The target is a sulfurtransferase of the TusA family.

Target sequence: MGEAGEGHGITHRLDVLGFNCPVPVAKTREALEELANGNVLEVLADDPETLQDMPLLIGRGPHALLEVNKEEGEIRFVIEVKA

Starting nanobody, numbered sequentially along the chain: QVQLQESGGGLVQPGGSLRLSCTASESISSFILIGWYRQISGKERELVARIRIAGNPLDYSDSVKGRFTITRDNTKNTVYLQMNSLKRGDTAVYYCNARVARGIFYHDIWGQGTQVTVSS

Predicted structure:
């Protein structure tokens, strides 16, 4: 189950299930531009390339990648926004 | 604010059937997805069945495939879970869940849950 409840104080959630590279990273970049310092974004993806591409995206910028979990073909990223 | 109301839970013997209903306070045709999770006592909440509204693909957990069927009626803003061939291991609280868009983001909305007990 993508279990309800456990998180890092999630403030916003993005669903990019069903999308393949480069769309999940592009949508995540767009979402981060709408968010403010201290917001925490959860991103749900199922393209395995996101396991490589998402940390690369986040590592190049100011935001912090707090969590990466993969369960049953779904990949969950938790990102703290630092502006 | 979207609200979800479940009904149809109860006590049933093994091998029996129940039909759960979940009615939304808004049009379900605008949701990202809607479906059912369950929480077996002492365990984490798990997916049972869901409908992704775009394209209408259905997801079932392996433990219920062939026994449970999810359907929807957009005119009534309702989804149904037909549960056949029930087993004692299906005893759980069943929750309706909707994923609703807010701009480019989404929110998960949960119902209050309905108890299903499979016991002789």
């Amino acid at each position: 189950m993508g279990e309800a409840g456990e998180g890092h104080g999630i403030t916003h959630r993005l669903d990019v299930l069903g999308f393949n590279c480069p769309v999940p990273v592009a949508k995540t970049r767009e979402a981060l531009e709408e968010l403010a310092n201290g917001n925490v974004l959860e991103v749900l993806a199922d393209d395995p390339e996101t396991l490589q591409d998402m940390p690369l995206l986040i590592g190049r910028g100011p935001h912090a990648l707090l969590e990466v979990n993969k369960e049953e073909g779904e990949i969950r990223f938790v990102i703290e926004v630092k502006a | 604010q979207v609200q979800l109301q479940e009904s149809g839970g109860g006590l049933v013997q093994p091998g029996g059937s129940l039909r759960l209903s979940c009615t939304a306070s808004e049009s379900i045709s605008s949701f990202i997805l809607i479906g059912w999770y369950r929480q077996i006592s002492g365990k984490e909440r798990e997916l049972v069945a869901r409908i992704r509204i775009a394209g209408n693909p259905l997801d079932y957990s392996d433990s219920v495939k062939g026994r449970f069927t999810i359907t929807r009626d957009n005119t009534k803003n309702t989804v149904y879970l037909q549960m056949n061939s029930l087993k004692r291991g299906d005893t759980a609280v069943y929750y309706c869940n909707a994923r609703v868009a807010r701009g480019i983001f989404y929110h998960d909305i949960w119902g209050q849950g309905t108890q299903v007990t499979v016991s002789s």

All structures here were predicted, and every verdict on binding was computed from them rather than measured.

The first mutant changed serine-adjacent CDR2 chemistry at one site, arginine 50 to serine, and was a better predicted binder. Arg50 had formed a salt bridge with the target's Glu74, whereas the small serine made no lasting contact. Meanwhile, in CDR3, Ile104 shifted from the target's Glu34 to Glu30, and Phe105 picked up Glu34. Giving up the bridge may have let that loop settle better against the target's helix. Ser50 was carried forward in the parent sequence.

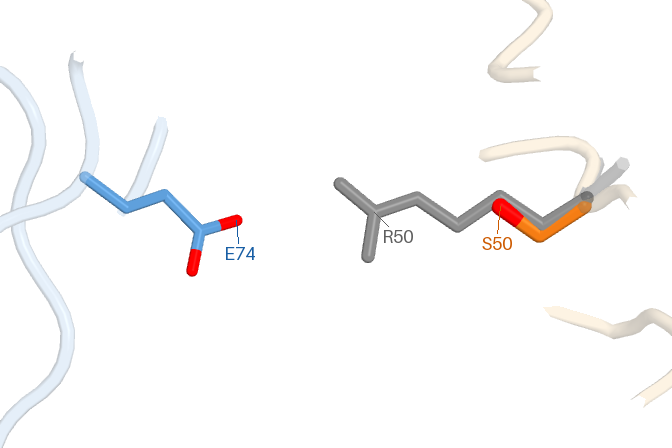
Arginine 50 to serine near the target's Glu74, with the old side chain gray, the new one orange and target residues blue. The close-ups each come from a single predicted structure, whose polar contacts are dashed; the text goes by what most predictions agree on, which may be fewer bonds.

Next came isoleucine 32 to tyrosine in CDR1, arginine 52 to serine in CDR2 and phenylalanine 105 to isoleucine in CDR3. The modelled interaction got far weaker, with no reliable placement of the nanobody. In the parent sequence, Ile32 had grazed the target's Asp15, while Arg52 had formed a salt bridge with it and rested on Leu17. Phe105 had nestled among the target's His12, Arg13, Ala31, Glu34, Leu35 and Leu41. Losing either the charge or the broad ring could have been costly.

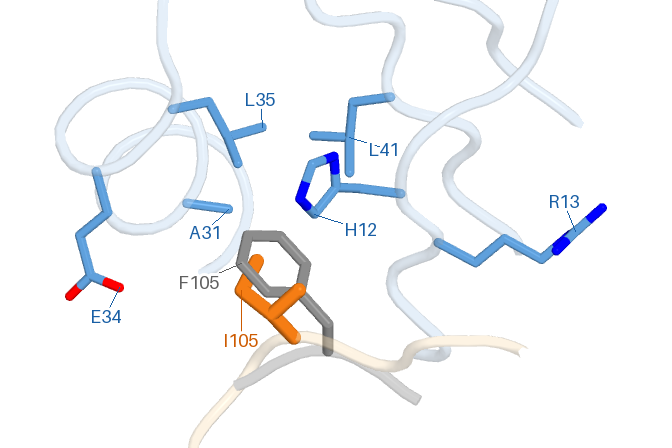
Phenylalanine 105 to isoleucine among the target's His12, Arg13, Ala31, Glu34, Leu35 and Leu41.

On its own, isoleucine 32 to leucine was expected to hurt. Both side chains only brushed the target's Asp15, so the contacts offered no explanation. Isoleucine's branching close to the backbone may have suited CDR1 better.

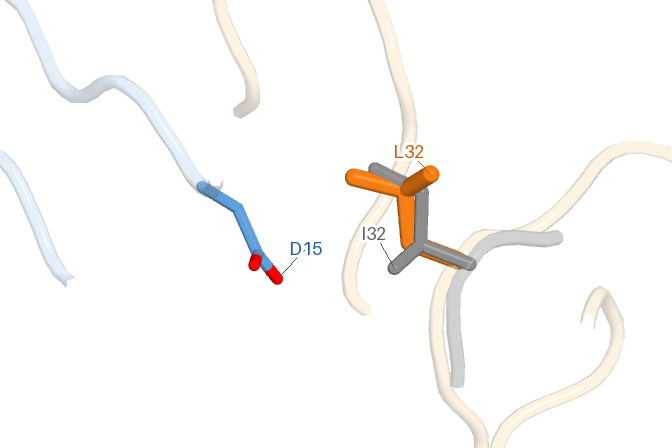
Isoleucine 32 to leucine beside the target's Asp15.

Combining arginine 52 to glycine with two CDR3 replacements, isoleucine 104 to methionine and aspartate 108 to glutamate, gave a much poorer predicted binder. No dependable complex emerged. Glycine removed the side chain that had paired with the target's Asp15, and flexible methionine replaced a compact group lying against the target's Lys27, Glu30 and Ala31. Asp108 had made no consistent contact, so the other two were the likelier causes.

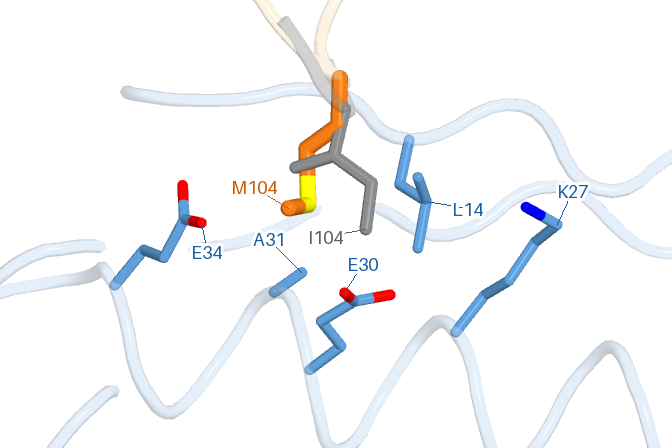
Isoleucine 104 to methionine near the target's Leu14, Lys27, Glu30, Ala31 and Glu34.

A mutant with isoleucine 104 to threonine, phenylalanine 105 to tyrosine and tyrosine 106 to tryptophan was expected to hurt badly, and its position on the target was uncertain. Tyr106 had made a backbone-to-backbone hydrogen bond with the target's Arg13, lain along Arg13, Leu14, Asp15 and Leu44, and hydrogen-bonded to Glu42. Tryptophan may have been too bulky for these strands, and the new hydroxyls at 104 and 105 may have suited their largely nonpolar contacts poorly.

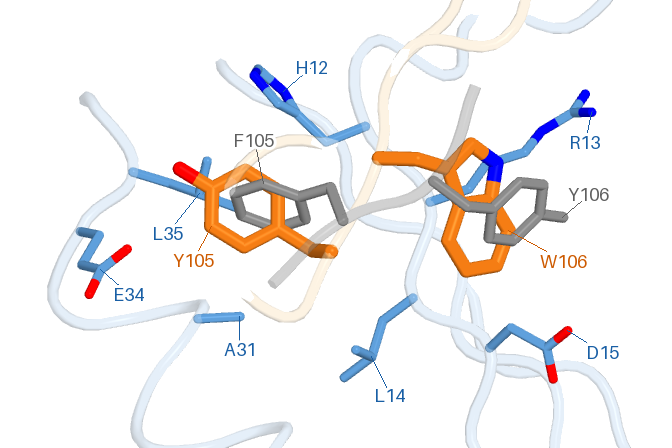
Tyrosine 106 to tryptophan and phenylalanine 105 to tyrosine, with the target's His12 to Asp15, Ala31, Glu34 and Leu35.

With alanine 54 to arginine and asparagine 56 to aspartate in CDR2, plus alanine 101 to proline in CDR3, the modelled interaction got stronger. None of these positions held a steady contact before or after, and Tyr106 even lost its hydrogen bond to the target's Glu42. Proline might have stiffened CDR3, or arginine might have complemented the acidic target, but no replacement could be credited individually. All three joined the parent sequence.

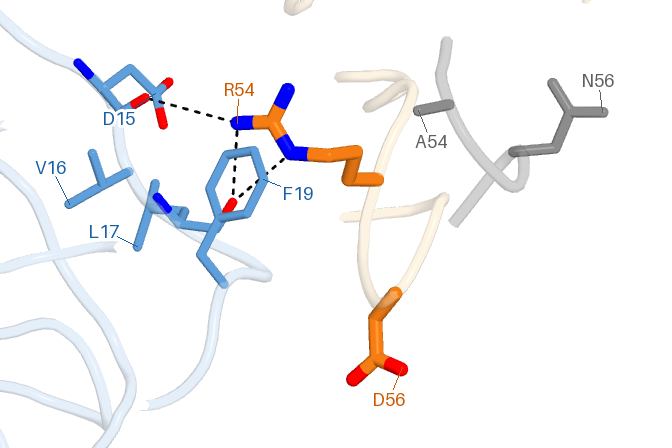
Alanine 54 to arginine and asparagine 56 to aspartate near the target's Asp15, Val16, Leu17 and Phe19.

Isoleucine 32 to arginine, arginine 54 to alanine and isoleucine 104 to aspartate together made a far poorer predicted binder, with no credible docking. Ile32 had by then been resting against the target's Asp15, and Ile104 against the helix. Both hydrophobic side chains became charged, and Asp104 could plausibly have been repelled by the target's Glu30 and Glu34.

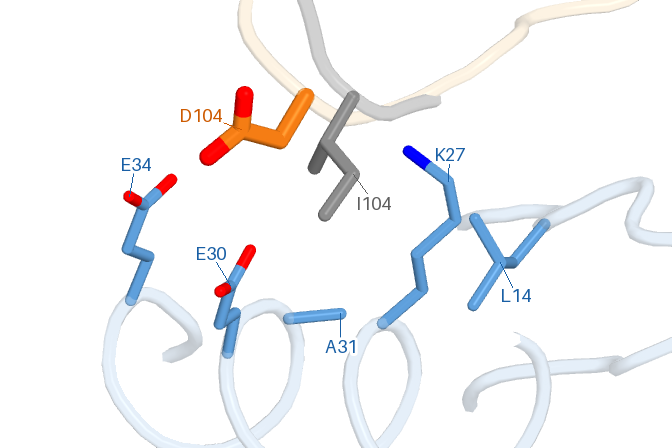
Isoleucine 104 to aspartate facing the target's Leu14, Lys27, Glu30, Ala31 and Glu34.

The modelled interaction got weaker after isoleucine 34 to methionine in CDR1, arginine 54 to glutamate and histidine 107 to aspartate in CDR3. None of these residues, old or new, touched the target consistently, but Ile104 lost the target's Glu30. Extra negative charge near an acidic partner was one possible reason.

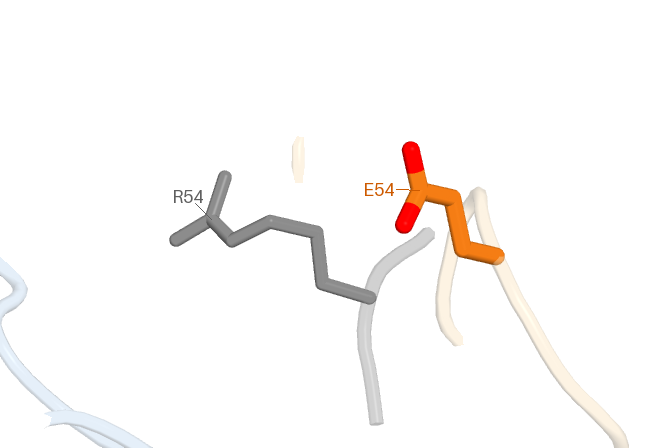
Arginine 54 to glutamate, with the old binder laid onto the new pose and no target residue close enough to draw.

Another mutant carried arginine 52 to leucine, phenylalanine 105 to glycine and tyrosine 106 to leucine. It was expected to hurt greatly and yielded no trustworthy pose. Leu52 could not form a salt bridge with the target's Asp15, and both aromatic rings that had covered the target's strands and helix were gone.

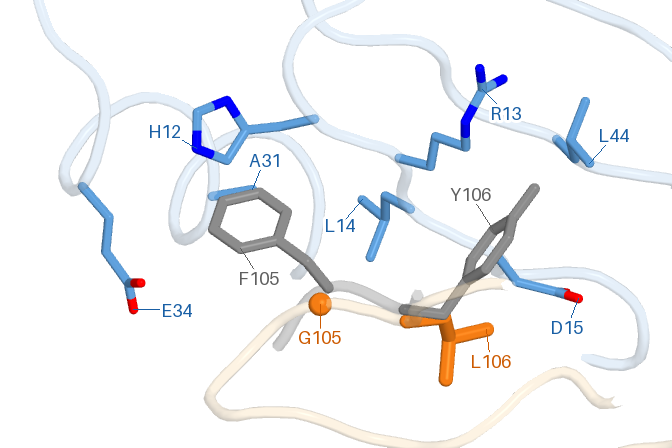
Phenylalanine 105 to glycine and tyrosine 106 to leucine, laid onto the earlier pose near the target's His12 to Asp15, Ala31, Glu34 and Leu44.

Changing isoleucine 104 to methionine, phenylalanine 105 to tyrosine and tyrosine 106 to histidine produced a much poorer predicted binder. The model could not place it with confidence, although both 105 and 106 still carried rings. Ring size and polarity therefore seemed to matter where this loop met the target, though methionine could also have been responsible.

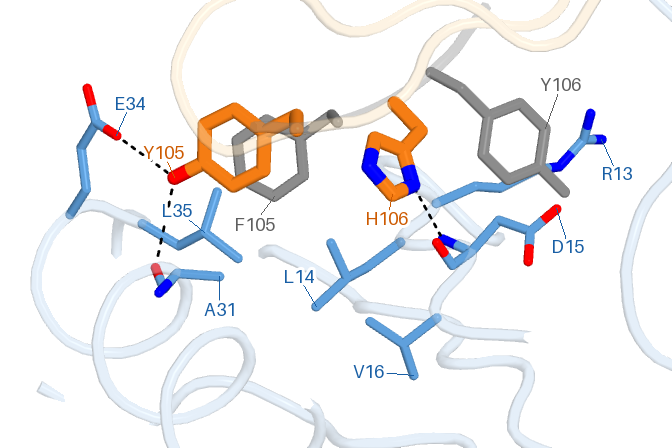
Phenylalanine 105 to tyrosine and tyrosine 106 to histidine beside the target's Arg13 to Val16, Ala31, Glu34 and Leu35.

The single replacement of arginine 52 to lysine was expected to hurt. Lysine kept the positive charge but held neither the salt bridge to the target's Asp15 nor the contact with Leu17, and Ile104 slid from the target's Glu30 to Glu34. Arginine's longer reach and flat guanidinium group, which can offer a carboxylate paired hydrogen bonds, probably mattered beyond charge alone.

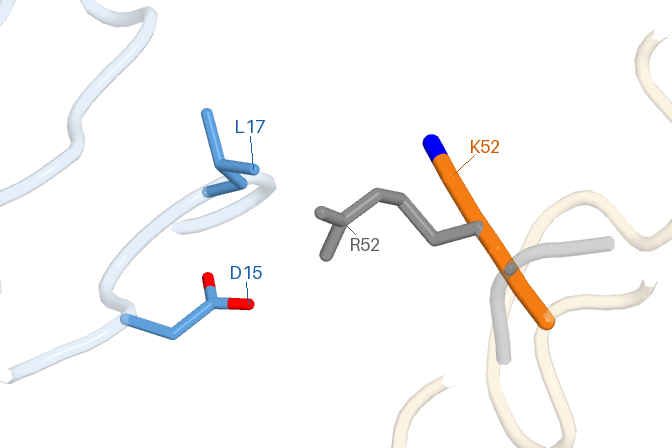
Arginine 52 to lysine near the target's Asp15 and Leu17.

Serine 50 to arginine, arginine 54 to alanine and histidine 107 to glutamate left the modelled interaction weaker. Arg50 regained its salt bridge with the target's Glu74, and Arg99 in CDR3 added packing against Asp15, but Ile104 again moved from Glu30 to Glu34. Positions 54 and 107 stayed out of steady contact. This agreed with the first mutant, although the accompanying replacements could have contributed.

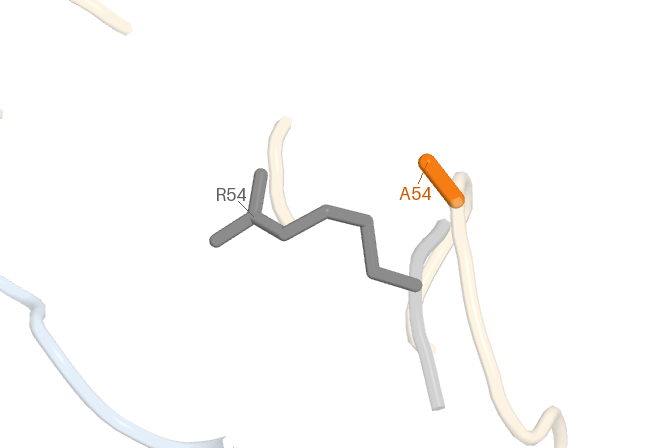
Arginine 54 to alanine, with the old binder laid onto the new pose and no target residue within drawing range.

The combination of isoleucine 104 to leucine, tyrosine 106 to tryptophan and aspartate 108 to tyrosine was a far poorer predicted binder, lacking any convincing pose. Leucine reshaped the group against the target's helix, and tryptophan enlarged the ring along its Arg13 to Asp15 stretch. That suggested a tight fit, although tyrosine at the noncontacting position 108 might also have disturbed the loop.

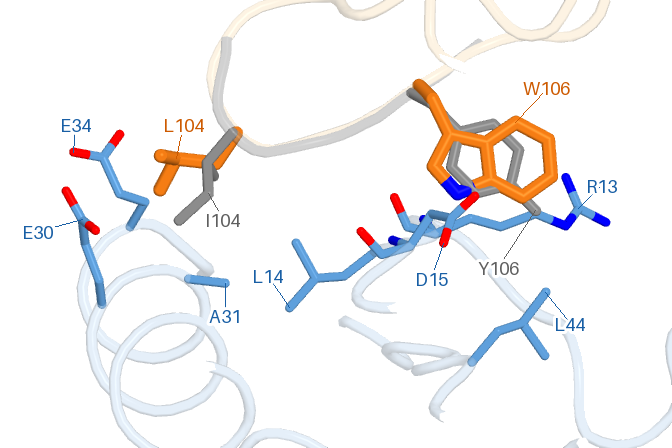
Tyrosine 106 to tryptophan and isoleucine 104 to leucine, with the target's Arg13 to Asp15, Glu30, Ala31, Glu34 and Leu44.

With only arginine 99 to leucine, the modelled interaction got far weaker and no reliable complex remained. Arg99 had formed a salt bridge with the target's Asp15, which leucine could not replace. Since Arg52 was still present, that aspartate appeared to need an arginine from CDR3 as well as from CDR2.

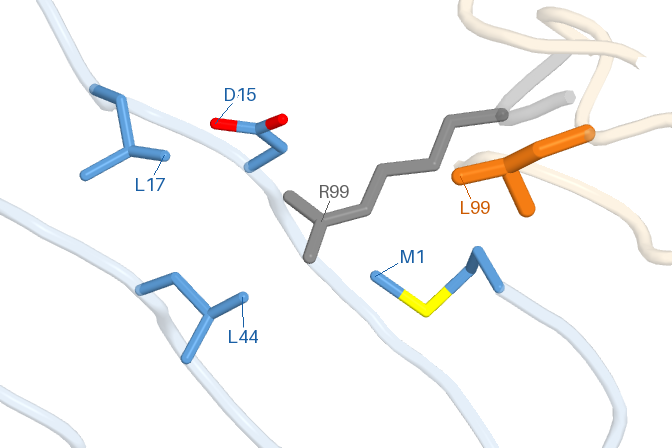
Arginine 99 to leucine near the target's Met1, Asp15, Leu17 and Leu44.

Phenylalanine 31 to methionine in CDR1, proline 57 to threonine in CDR2 and histidine 107 to threonine were together expected to help. None made a persistent contact before or after, so any benefit was presumably indirect, perhaps through loop shape. All three entered the parent sequence.

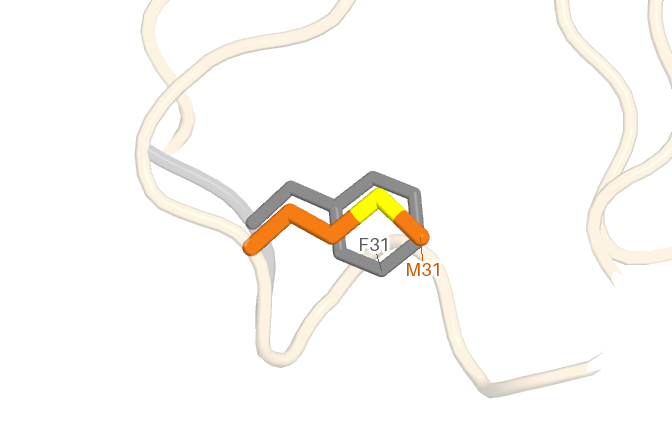
Phenylalanine 31 to methionine, with no target residue near enough to show.

A mutant combining isoleucine 32 to tyrosine, isoleucine 104 to glycine and tyrosine 106 to glycine was a much poorer predicted binder and could not be docked reliably. The glycines removed side chains that had lain against the target's helix and strand, and probably loosened CDR3. Tyrosine also added bulk beside the target's Asp15.

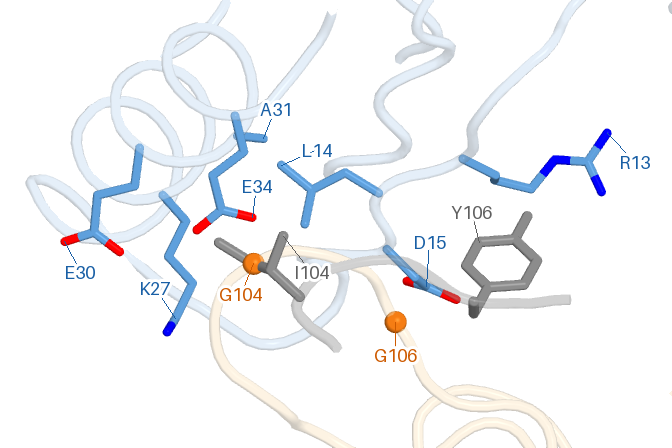
Tyrosine 106 to glycine and isoleucine 104 to glycine near the target's Arg13 to Asp15, Lys27, Glu30, Ala31 and Glu34.

The best design overall carried Met31, Ser50, Arg54, Asp56, Thr57, Pro101 and Thr107, and was a far better predicted binder than the start: QVQLQESGGGLVQPGGSLRLSCTASESISSMILIGWYRQISGKERELVASIRIRGDTLDYSDSVKGRFTITRDNTKNTVYLQMNSLKRGDTAVYYCNARVPRGIFYTDIWGQGTQVTVSS

In its confidently modelled interface, Arg54 now hydrogen-bonded to the backbone of the target's Gly18 and lay against Phe19, while framework residue Trp110 touched the target's Met1.

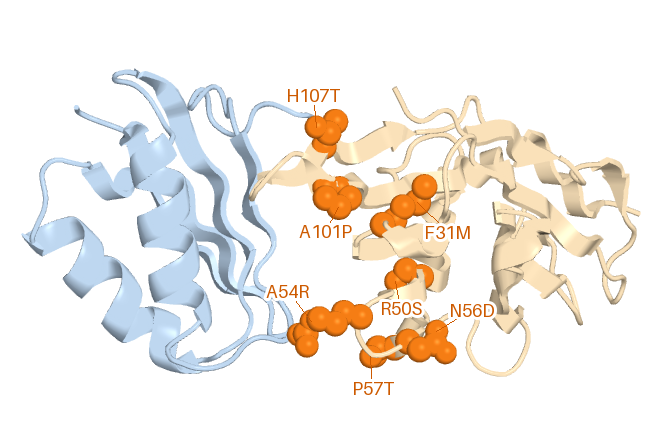
The final complex, with the target pale blue, the binder pale orange and side chains that differ from the start as orange spheres.

Overall, the predictions favored arginines at binder positions 52 and 99 to pair with the target's Asp15, with isoleucine at 32 alongside. They also favored keeping Ile104 against the target's helix, Phe105 between that helix and the strands, and Tyr106 along Arg13 to Asp15, although those three were only ever changed in combinations. Serine was preferred to arginine at 50, despite the lost salt bridge. The changes to avoid were lysine at 52, leucine at 32 or 99 and, less certainly, resizing or adding polarity at 104 to 106 or adding acids at 54 and 107. The predicted gains came from positions around this core, with its side chains left intact.